Designing a nanobody against a bacterial regulator of ribonuclease activity B domain protein

The starting design is a nanobody (VHH) whose three CDR loops, helped by the framework, sit against strands and neighbouring loops of a bacterial regulator of ribonuclease activity B domain-containing protein. All structures and effects on binding described here are inferred by computation, not observed in experiments.

Target sequence: MTSTSTFISDQQHKENLELQLSMSPQTLEQLYEYGVSSSQSLKLEYFYYTNEQNKALSLSEPLVSLGYTSEFRQLEDAPGIYLITGWSTPVQATSDKINEWTAYMCSLGFKHDCEFDGWGTNPEQ

Starting nanobody sequence: EVQLVESGGGLVQAGESLRLSCAASGSININGLVGWYRQPPGKQREGVAAIVRDDYEYYAESVKGRFAISKANAKNTVYLQMNSLRPEDTAVYYCKVLIFAKDYWGQGTQVTVSS

Structure prediction before any mutation:
Amino acid sequence: MTSTSTFISDQQHKENLELQLSMSPQTLEQLYEYGVSSSQSLKLEYFYYTNEQNKALSLSEPLVSLGYTSEFRQLEDAPGIYLITGWSTPVQATSDKINEWTAYMCSLGFKHDCEFDGWGTNPEQ
Amino acid sequence: EVQLVESGGGLVQAGESLRLSCAASGSININGLVGWYRQPPGKQREGVAAIVRDDYEYYAESVKGRFAISKANAKNTVYLQMNSLRPEDTAVYYCKVLIFAKDYWGQGTQVTVSS
């Protein structure tokens, strides 16, 4: 029997959190240029990676409990790597709310050894 | 609006090295899975190497030990170092990026290895 190795270390999590918090305001700015207003709330499409199916299943449980959709698949190009994706409940399109959500998603993923890889949305939802 | 531009291809002799680059442009940074594929003349496109986050690397058996994939996230660029090239490595090389569950492909760069 094999135990799986850790996918995201403390240091990798800290580096990713810093990166994601720097990127989320840039993504939001692009949405504003497209016509999204800060008074809108949008469902956000989230993305995670991990290295074991059971970790993806483990992360999916709290995501579904939040009312999010959640699904995952193994990547053909990287056997043993799983992509977890779905849609959040609406998040207000302000820098503060998006960064709060981003940090929450990073921490939630880390608790389940899954790395948050960012988000997108459909601005015309 | 993500565009992928491969560069670094060319004509080399067997045993030499080339380094391919794939630069991503657009409004979002590359994060996640990046891969290199190749299409030899008259054959189907095949996977060569892939990397997820900087530390999960995958290689086709035919290139293990000779090719190395890497990313420079600050430059939004992925590389393929190809050493000990052989004539059978001749192909058009494509990079692919998985961004938010979508695959994006470059236009390709030709690598020709003469004996």

Residues are numbered sequentially along each chain, not by an antibody scheme, and mutations are always in the binder.

In CDR1, N29 touches target M23, and L33 lies against target L75 and D77. Target D77 also takes a hydrogen bond from framework Y37 and a salt bridge from CDR3 K96. In CDR2, R53 forms a salt bridge with target E115, D55 hydrogen-bonds to target Q12, and V52, Y56 and Y58 gather around target I81. In CDR3, L98 meets target Y49 and L75, while F100 and A101 cover target F47.

What does L33->Q, in CDR1, do to the starting design?

Result: The mutant ranks lower, and no reliable pose is predicted. Leucine rested against target L75 and D77. A polar amide is probably a poor partner for the greasy side chain of target L75.

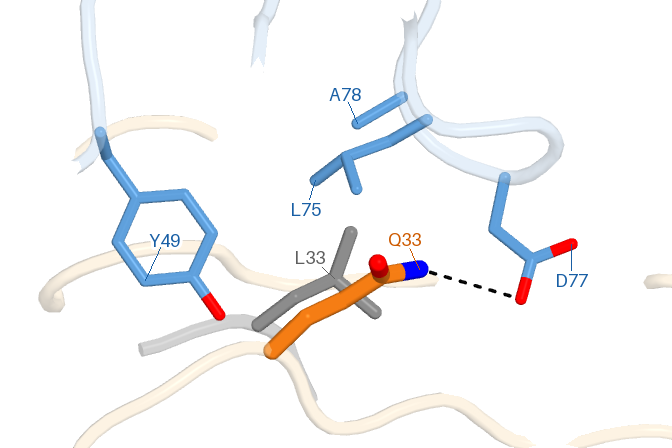
L33->Q near target Y49, L75, D77 and A78, with the old side chain gray, the new one orange and target residues blue. These views use one predicted model apiece and draw its polar contacts as dashes; the discussion ignores those that don't recur across predictions.

How does the starting design respond to N31->Y + L33->E, both in CDR1?

Result: The modelled interface deteriorates, and the binder's placement is uncertain. N31 only grazed the target around L19, Q20 and D117. Glutamate at 33 would put a negative charge near target D77, a plausible problem, but the tyrosine may also contribute.

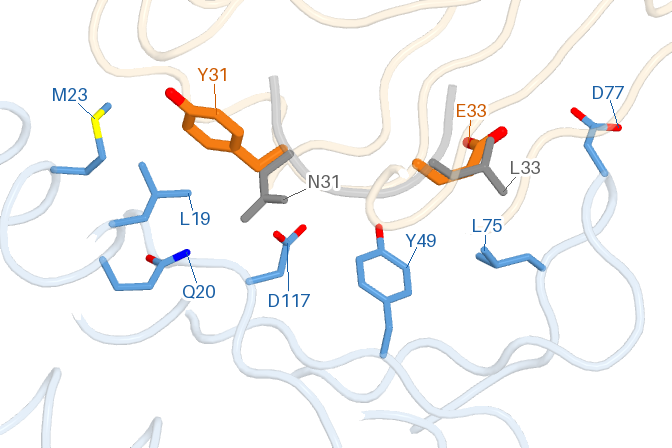
N31->Y + L33->E with target L19, Q20, M23, L75, D77 and D117.

What follows from I28->V, which shortens a CDR1 side chain by one carbon?

Result: This mutant ranks far higher and becomes the best design so far. Neither residue touches the target consistently, and binder N29 loses its packing against target M23, so the contacts do not explain the gain. An effect on loop shape is possible.

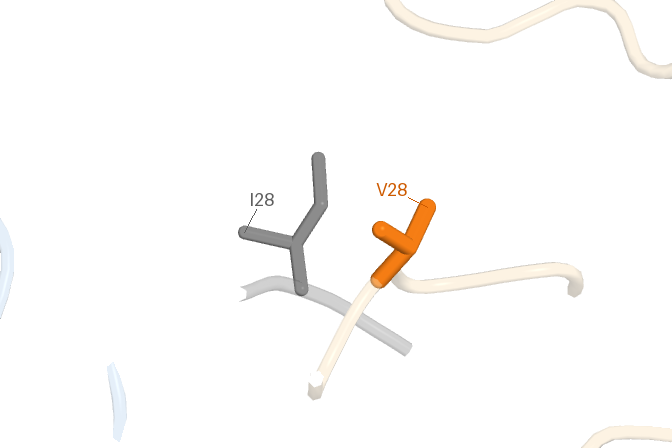
I28->V, with the old binder laid onto the new pose and no target residue close enough to draw.

With V28 carried forward, how does N29->T + Y58->S, in CDR1 and CDR2, fare?

Result: It ranks far lower. T29 settles against target M23, which N29 only brushed, and S58 hydrogen-bonds to the backbone of target D77. However, the tyrosine's packing against target A78, P79 and I81 disappears, along with its bond to the P79 backbone. Losing the ring is the likely cost, though the mutations are not separated.

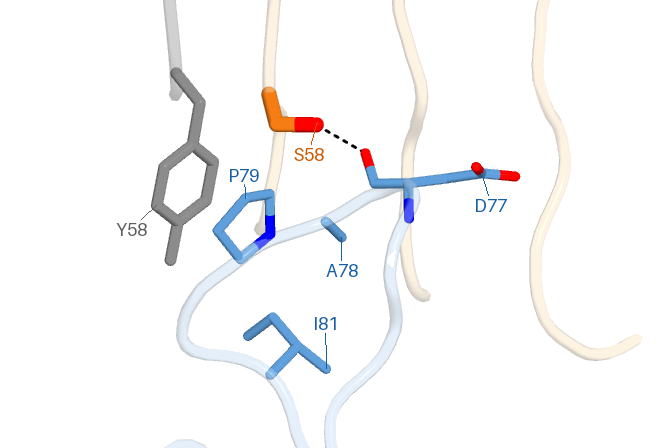
Y58->S with target D77, A78, P79 and I81.

What happens when G32->I adds a branched side chain to CDR1?

Result: The modelled interface deteriorates sharply. Glycine hardly reached target Y49. Isoleucine presses against target Y49 and D117, but neighbouring binder L33 loses its hold on target L75 and D77. The added bulk may displace the loop, trading useful contacts for poorer ones.

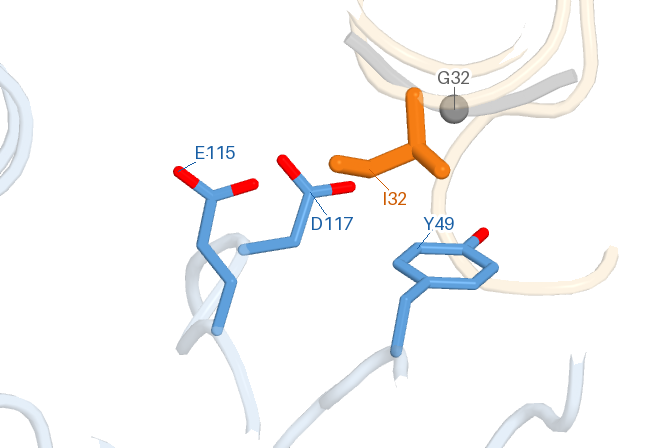
G32->I with target Y49, E115 and D117.

Where does D55->E + F100->P, in CDR2 and CDR3, rank?

Result: It ranks far lower, with no dependable pose. D55 hydrogen-bonded to target Q12, and F100 lay over target F47, G118 and W119. Proline offers less surface and constrains the backbone, which could disturb CDR3, but this pair alone cannot apportion the loss.

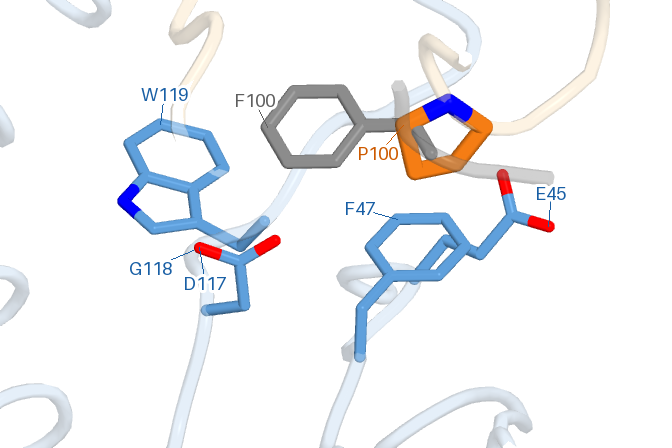
F100->P with target F47, D117, G118 and W119.

How does Y58->F + F100->R, in the same two loops, compare?

Result: The ranking is essentially unchanged, and neither mutation is kept. F58 retains the packing against target A78, P79 and I81 without the hydroxyl's hydrogen bond. R100 covers target F47, G118 and W119 as phenylalanine did, presumably using its long hydrocarbon stem.

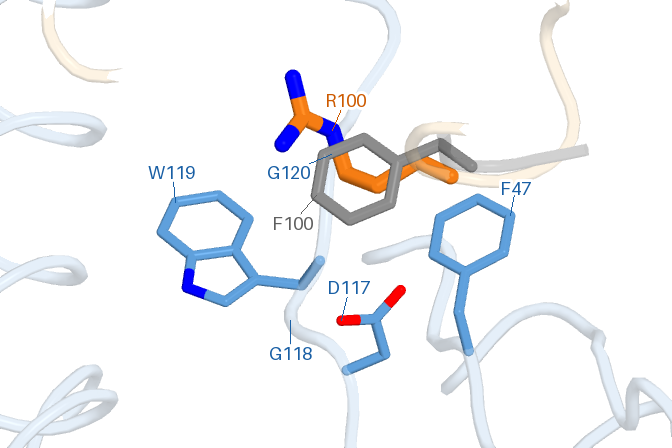
F100->R with target F47, G118 and W119.

What is the effect of L33->V + R53->N, in CDR1 and CDR2?

Result: The mutant ranks far lower and cannot be placed with confidence. R53 bonded to target Q12, E115 and the backbone of F7; asparagine has neither its reach nor its charge. Valine may likewise be too short to reach target L75 as leucine did. Either could be responsible.

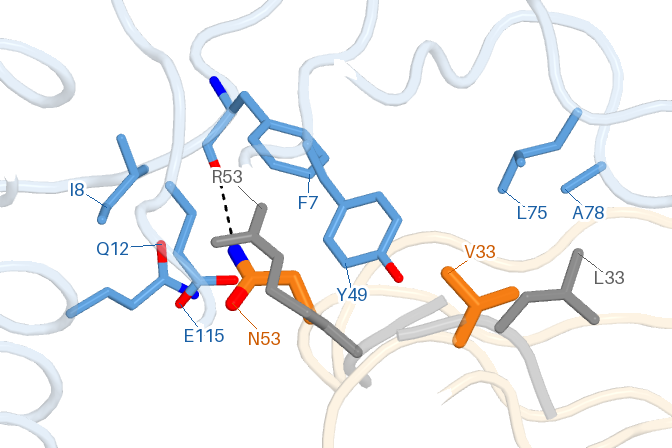
L33->V + R53->N with target F7, Q12, L75 and E115.

What does D55->E do on its own?

Result: The modelled interface deteriorates. Glutamate keeps the hydrogen bond to target Q12, but binder Y56 loses its bond to target N51, and binder F100 slips away from target W119. The longer side chain may preserve its own bond by shifting the binder.

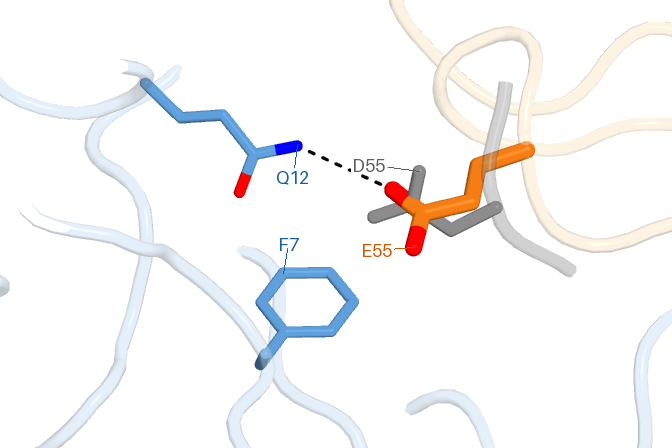
D55->E with target F7 and Q12.

How does F100->L, exchanging an aromatic CDR3 side chain for an aliphatic one, fare?

Result: It ranks higher and is now the best design so far. Leucine keeps contact with target F47 and G118 while giving up W119, and binder N29 gains contact with target L19. A more compact hydrophobic residue may let the loops seat more comfortably.

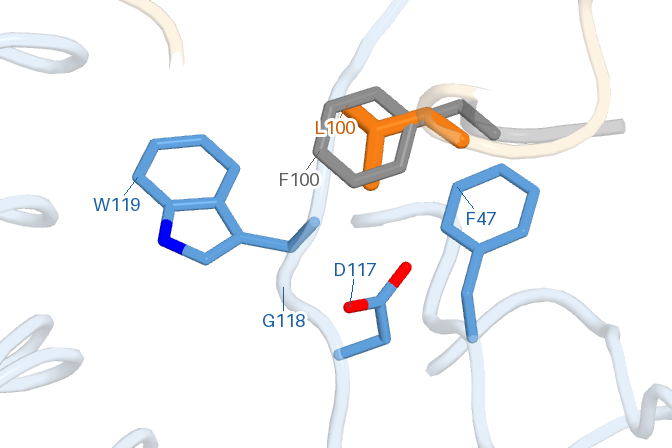
F100->L with target F47, G118 and W119.

With V28 and L100 in place, what comes of L33->F in CDR1?

Result: The ranking stays about level, so leucine remains. Both side chains lie against target L75, D77 and A78. Binder L100 gains target W119, while binder L98 loses target L75. The site appears to accept a larger hydrophobic residue without rewarding size alone.

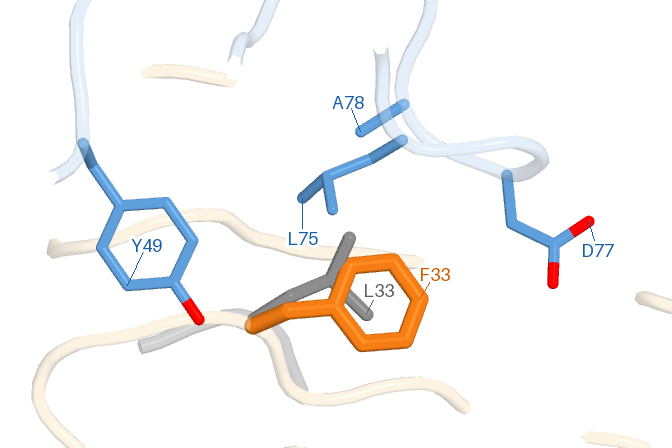
L33->F with target L75, D77 and A78.

What does L100->R do in CDR3?

Result: The mutant ranks lower. Arginine keeps target F47 and G118, reaches W119 and adds a hydrogen bond to D117 involving backbone, while binder L33 loses target A78. Extra contacts need not help: partly burying a charge may cost more than they return.

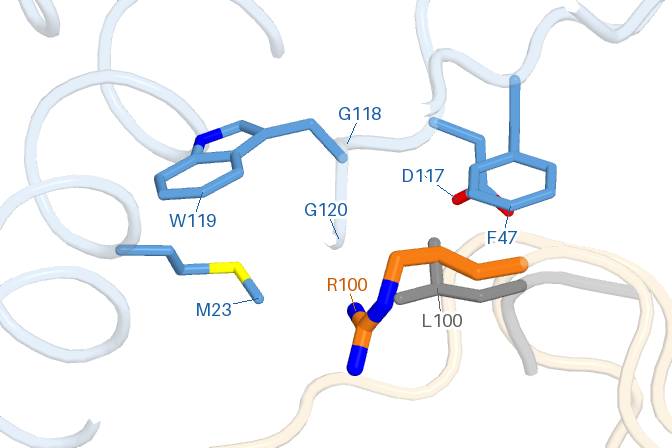
L100->R with target F47, D117, G118 and W119.

What about L33->F + L98->M, in CDR1 and CDR3?

Result: The modelled interface improves, and both mutations join the best design so far. F33 keeps the contacts with target L75, D77 and A78, while M98 touches target L75 but not Y49, which leucine also met. Since L33->F alone was neutral, the gain points to methionine or to the pairing. Its flexible chain may share target L75 with the ring more easily than leucine could.

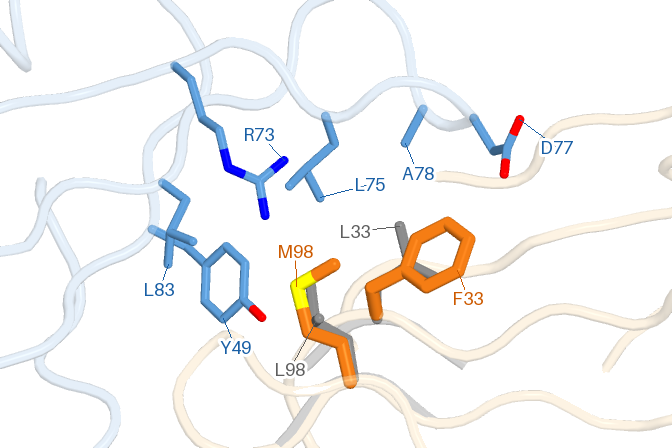
L33->F + L98->M with target Y49, L75, D77 and A78.

How does this design take N29->L + R53->L, in CDR1 and CDR2?

Result: It ranks far lower. Position 29 switches from target M23 to L19. L53 nestles against target F7, Y49 and E115, but cannot make arginine's salt bridge or hydrogen bonds, and binder Y56 loses its bond to target N51. The missing polar interactions are the likelier cause, although L29 may contribute.

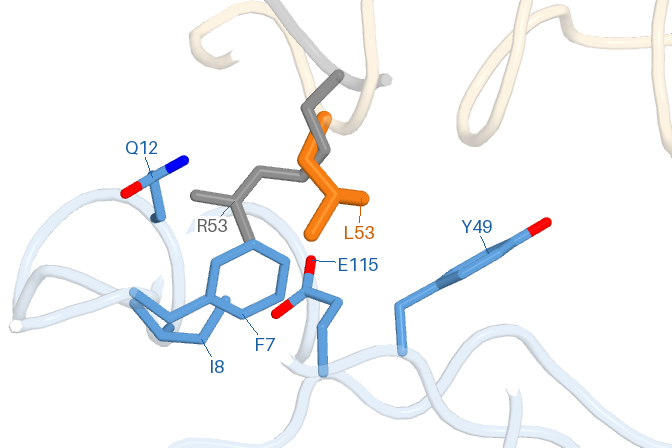
R53->L with target F7, Q12, Y49 and E115.

What is the outcome of V34->A + Y58->F, also in CDR1 and CDR2?

Result: The mutant ranks higher, and both mutations are carried forward. Position 34 has no persistent target contact before or after. F58 gives up the hydrogen bond to the backbone of target P79 but adds I81 to its contacts with A78 and P79; binder R53 loses some packing against target E115. Either the ring's fit or an indirect effect of alanine could account for the gain.

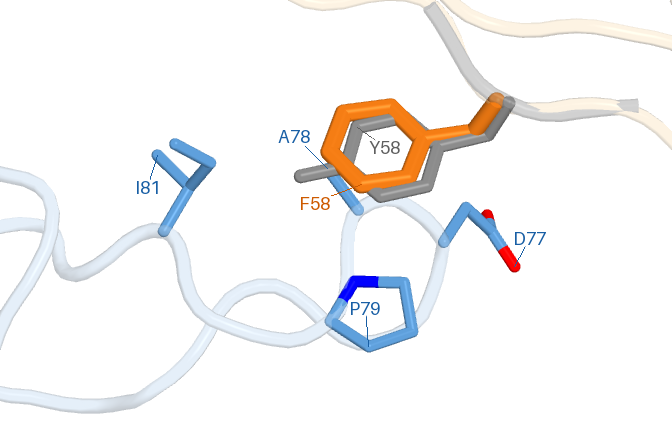
Y58->F with target A78, P79 and I81.

What happens with R53->F alone, in CDR2?

Result: The modelled interface deteriorates greatly. The ring lies against target F7, Y49 and E115, and binder L100 gains target W119, but the E115 salt bridge and the bond to the F7 backbone are gone. This single mutation suggests that hydrophobic packing cannot replace arginine's charge and hydrogen bonding.

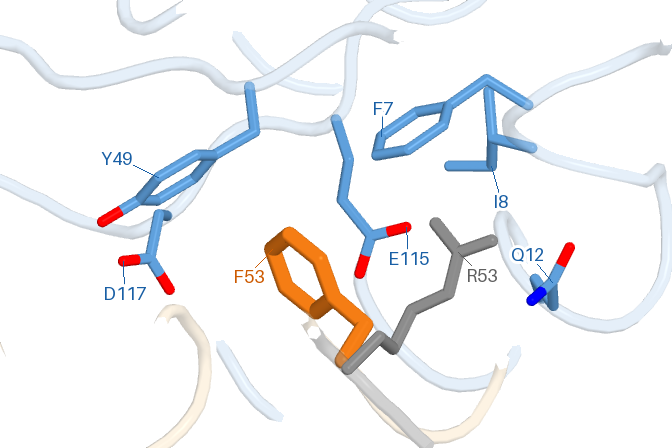
R53->F with target F7, Y49 and E115.

Where does F33->Q, in CDR1, leave the design?

Result: It ranks lower. Phenylalanine sat firmly against target L75, D77 and A78, whereas glutamine only skims these and target Y49. As with L33->Q, the site seems to prefer a nonpolar side chain.

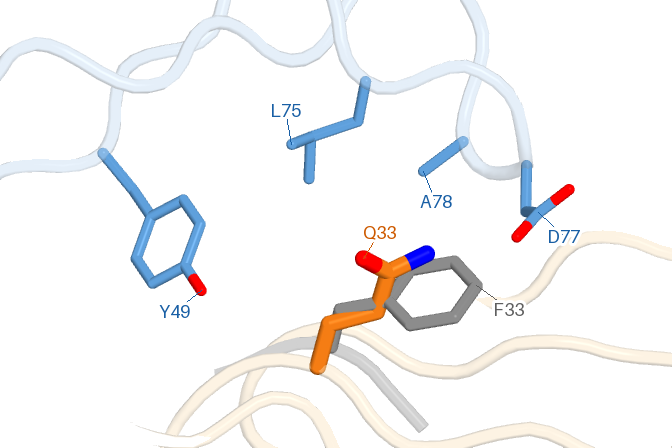
F33->Q with target Y49, L75, D77 and A78.

How does F58->V + L100->Y, in CDR2 and CDR3, compare?

Result: The mutant ranks far lower. V58 keeps target A78 but loses P79 and I81. Binder Y56 now bonds to the backbone of target P79 and abandons target F7 and N51, suggesting that it shifts toward the vacated space. Y100 meets target F47 and G118 as leucine did. The contacts implicate the lost ring at 58, but do not clear the tyrosine at 100.

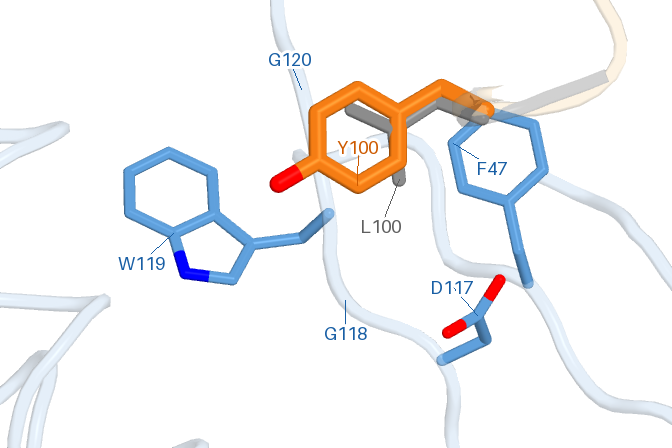
L100->Y with target F47, G118 and W119.

The best design overall carries I28->V + L33->F + V34->A + Y58->F + L98->M + F100->L. It ranks far higher than the start, and its interface is predicted with confidence.

Final nanobody sequence: EVQLVESGGGLVQAGESLRLSCAASGSVNINGFAGWYRQPPGKQREGVAAIVRDDYEFYAESVKGRFAISKANAKNTVYLQMNSLRPEDTAVYYCKVMILAKDYWGQGTQVTVSS

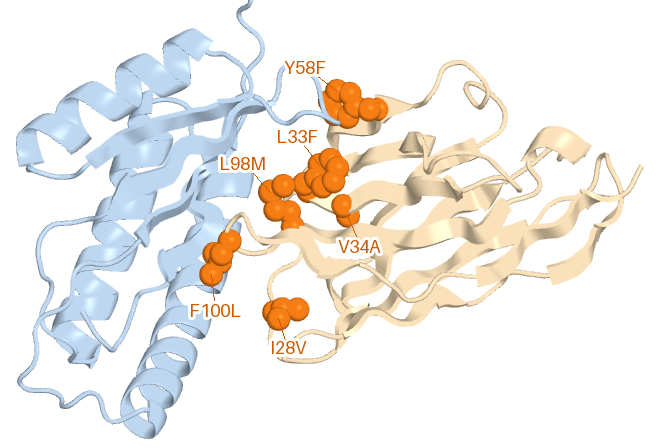
The final complex, with the target pale blue, the binder pale orange and side chains that differ from the start as orange spheres.

For this target, the predictions favor hydrophobic packing held in place by specific polar interactions. Binder position 33 suits leucine or phenylalanine against target L75, D77 and A78, with the best pairing being F33 and M98. Position 58 appears to need an aromatic ring over target A78, P79 and I81, but not a hydroxyl. At 100, leucine is preferred to phenylalanine or arginine against target F47 and G118.

On the polar side, the predictions favor arginine at binder position 53 for target E115 and the F7 backbone, and aspartate over glutamate at 55 for target Q12. Binder Y37 and K96 hold target D77, and binder Y56 bonds to target N51, in both the starting and final designs, though none of them was mutated. Valine is favored at 28 despite making no steady contact.

The modelled results argue against polar residues at 33, a bulky replacement for G32, hydrophobic replacements for R53 and, less directly, small side chains at 58. They also caution against valuing a new contact without checking which existing ones it displaces.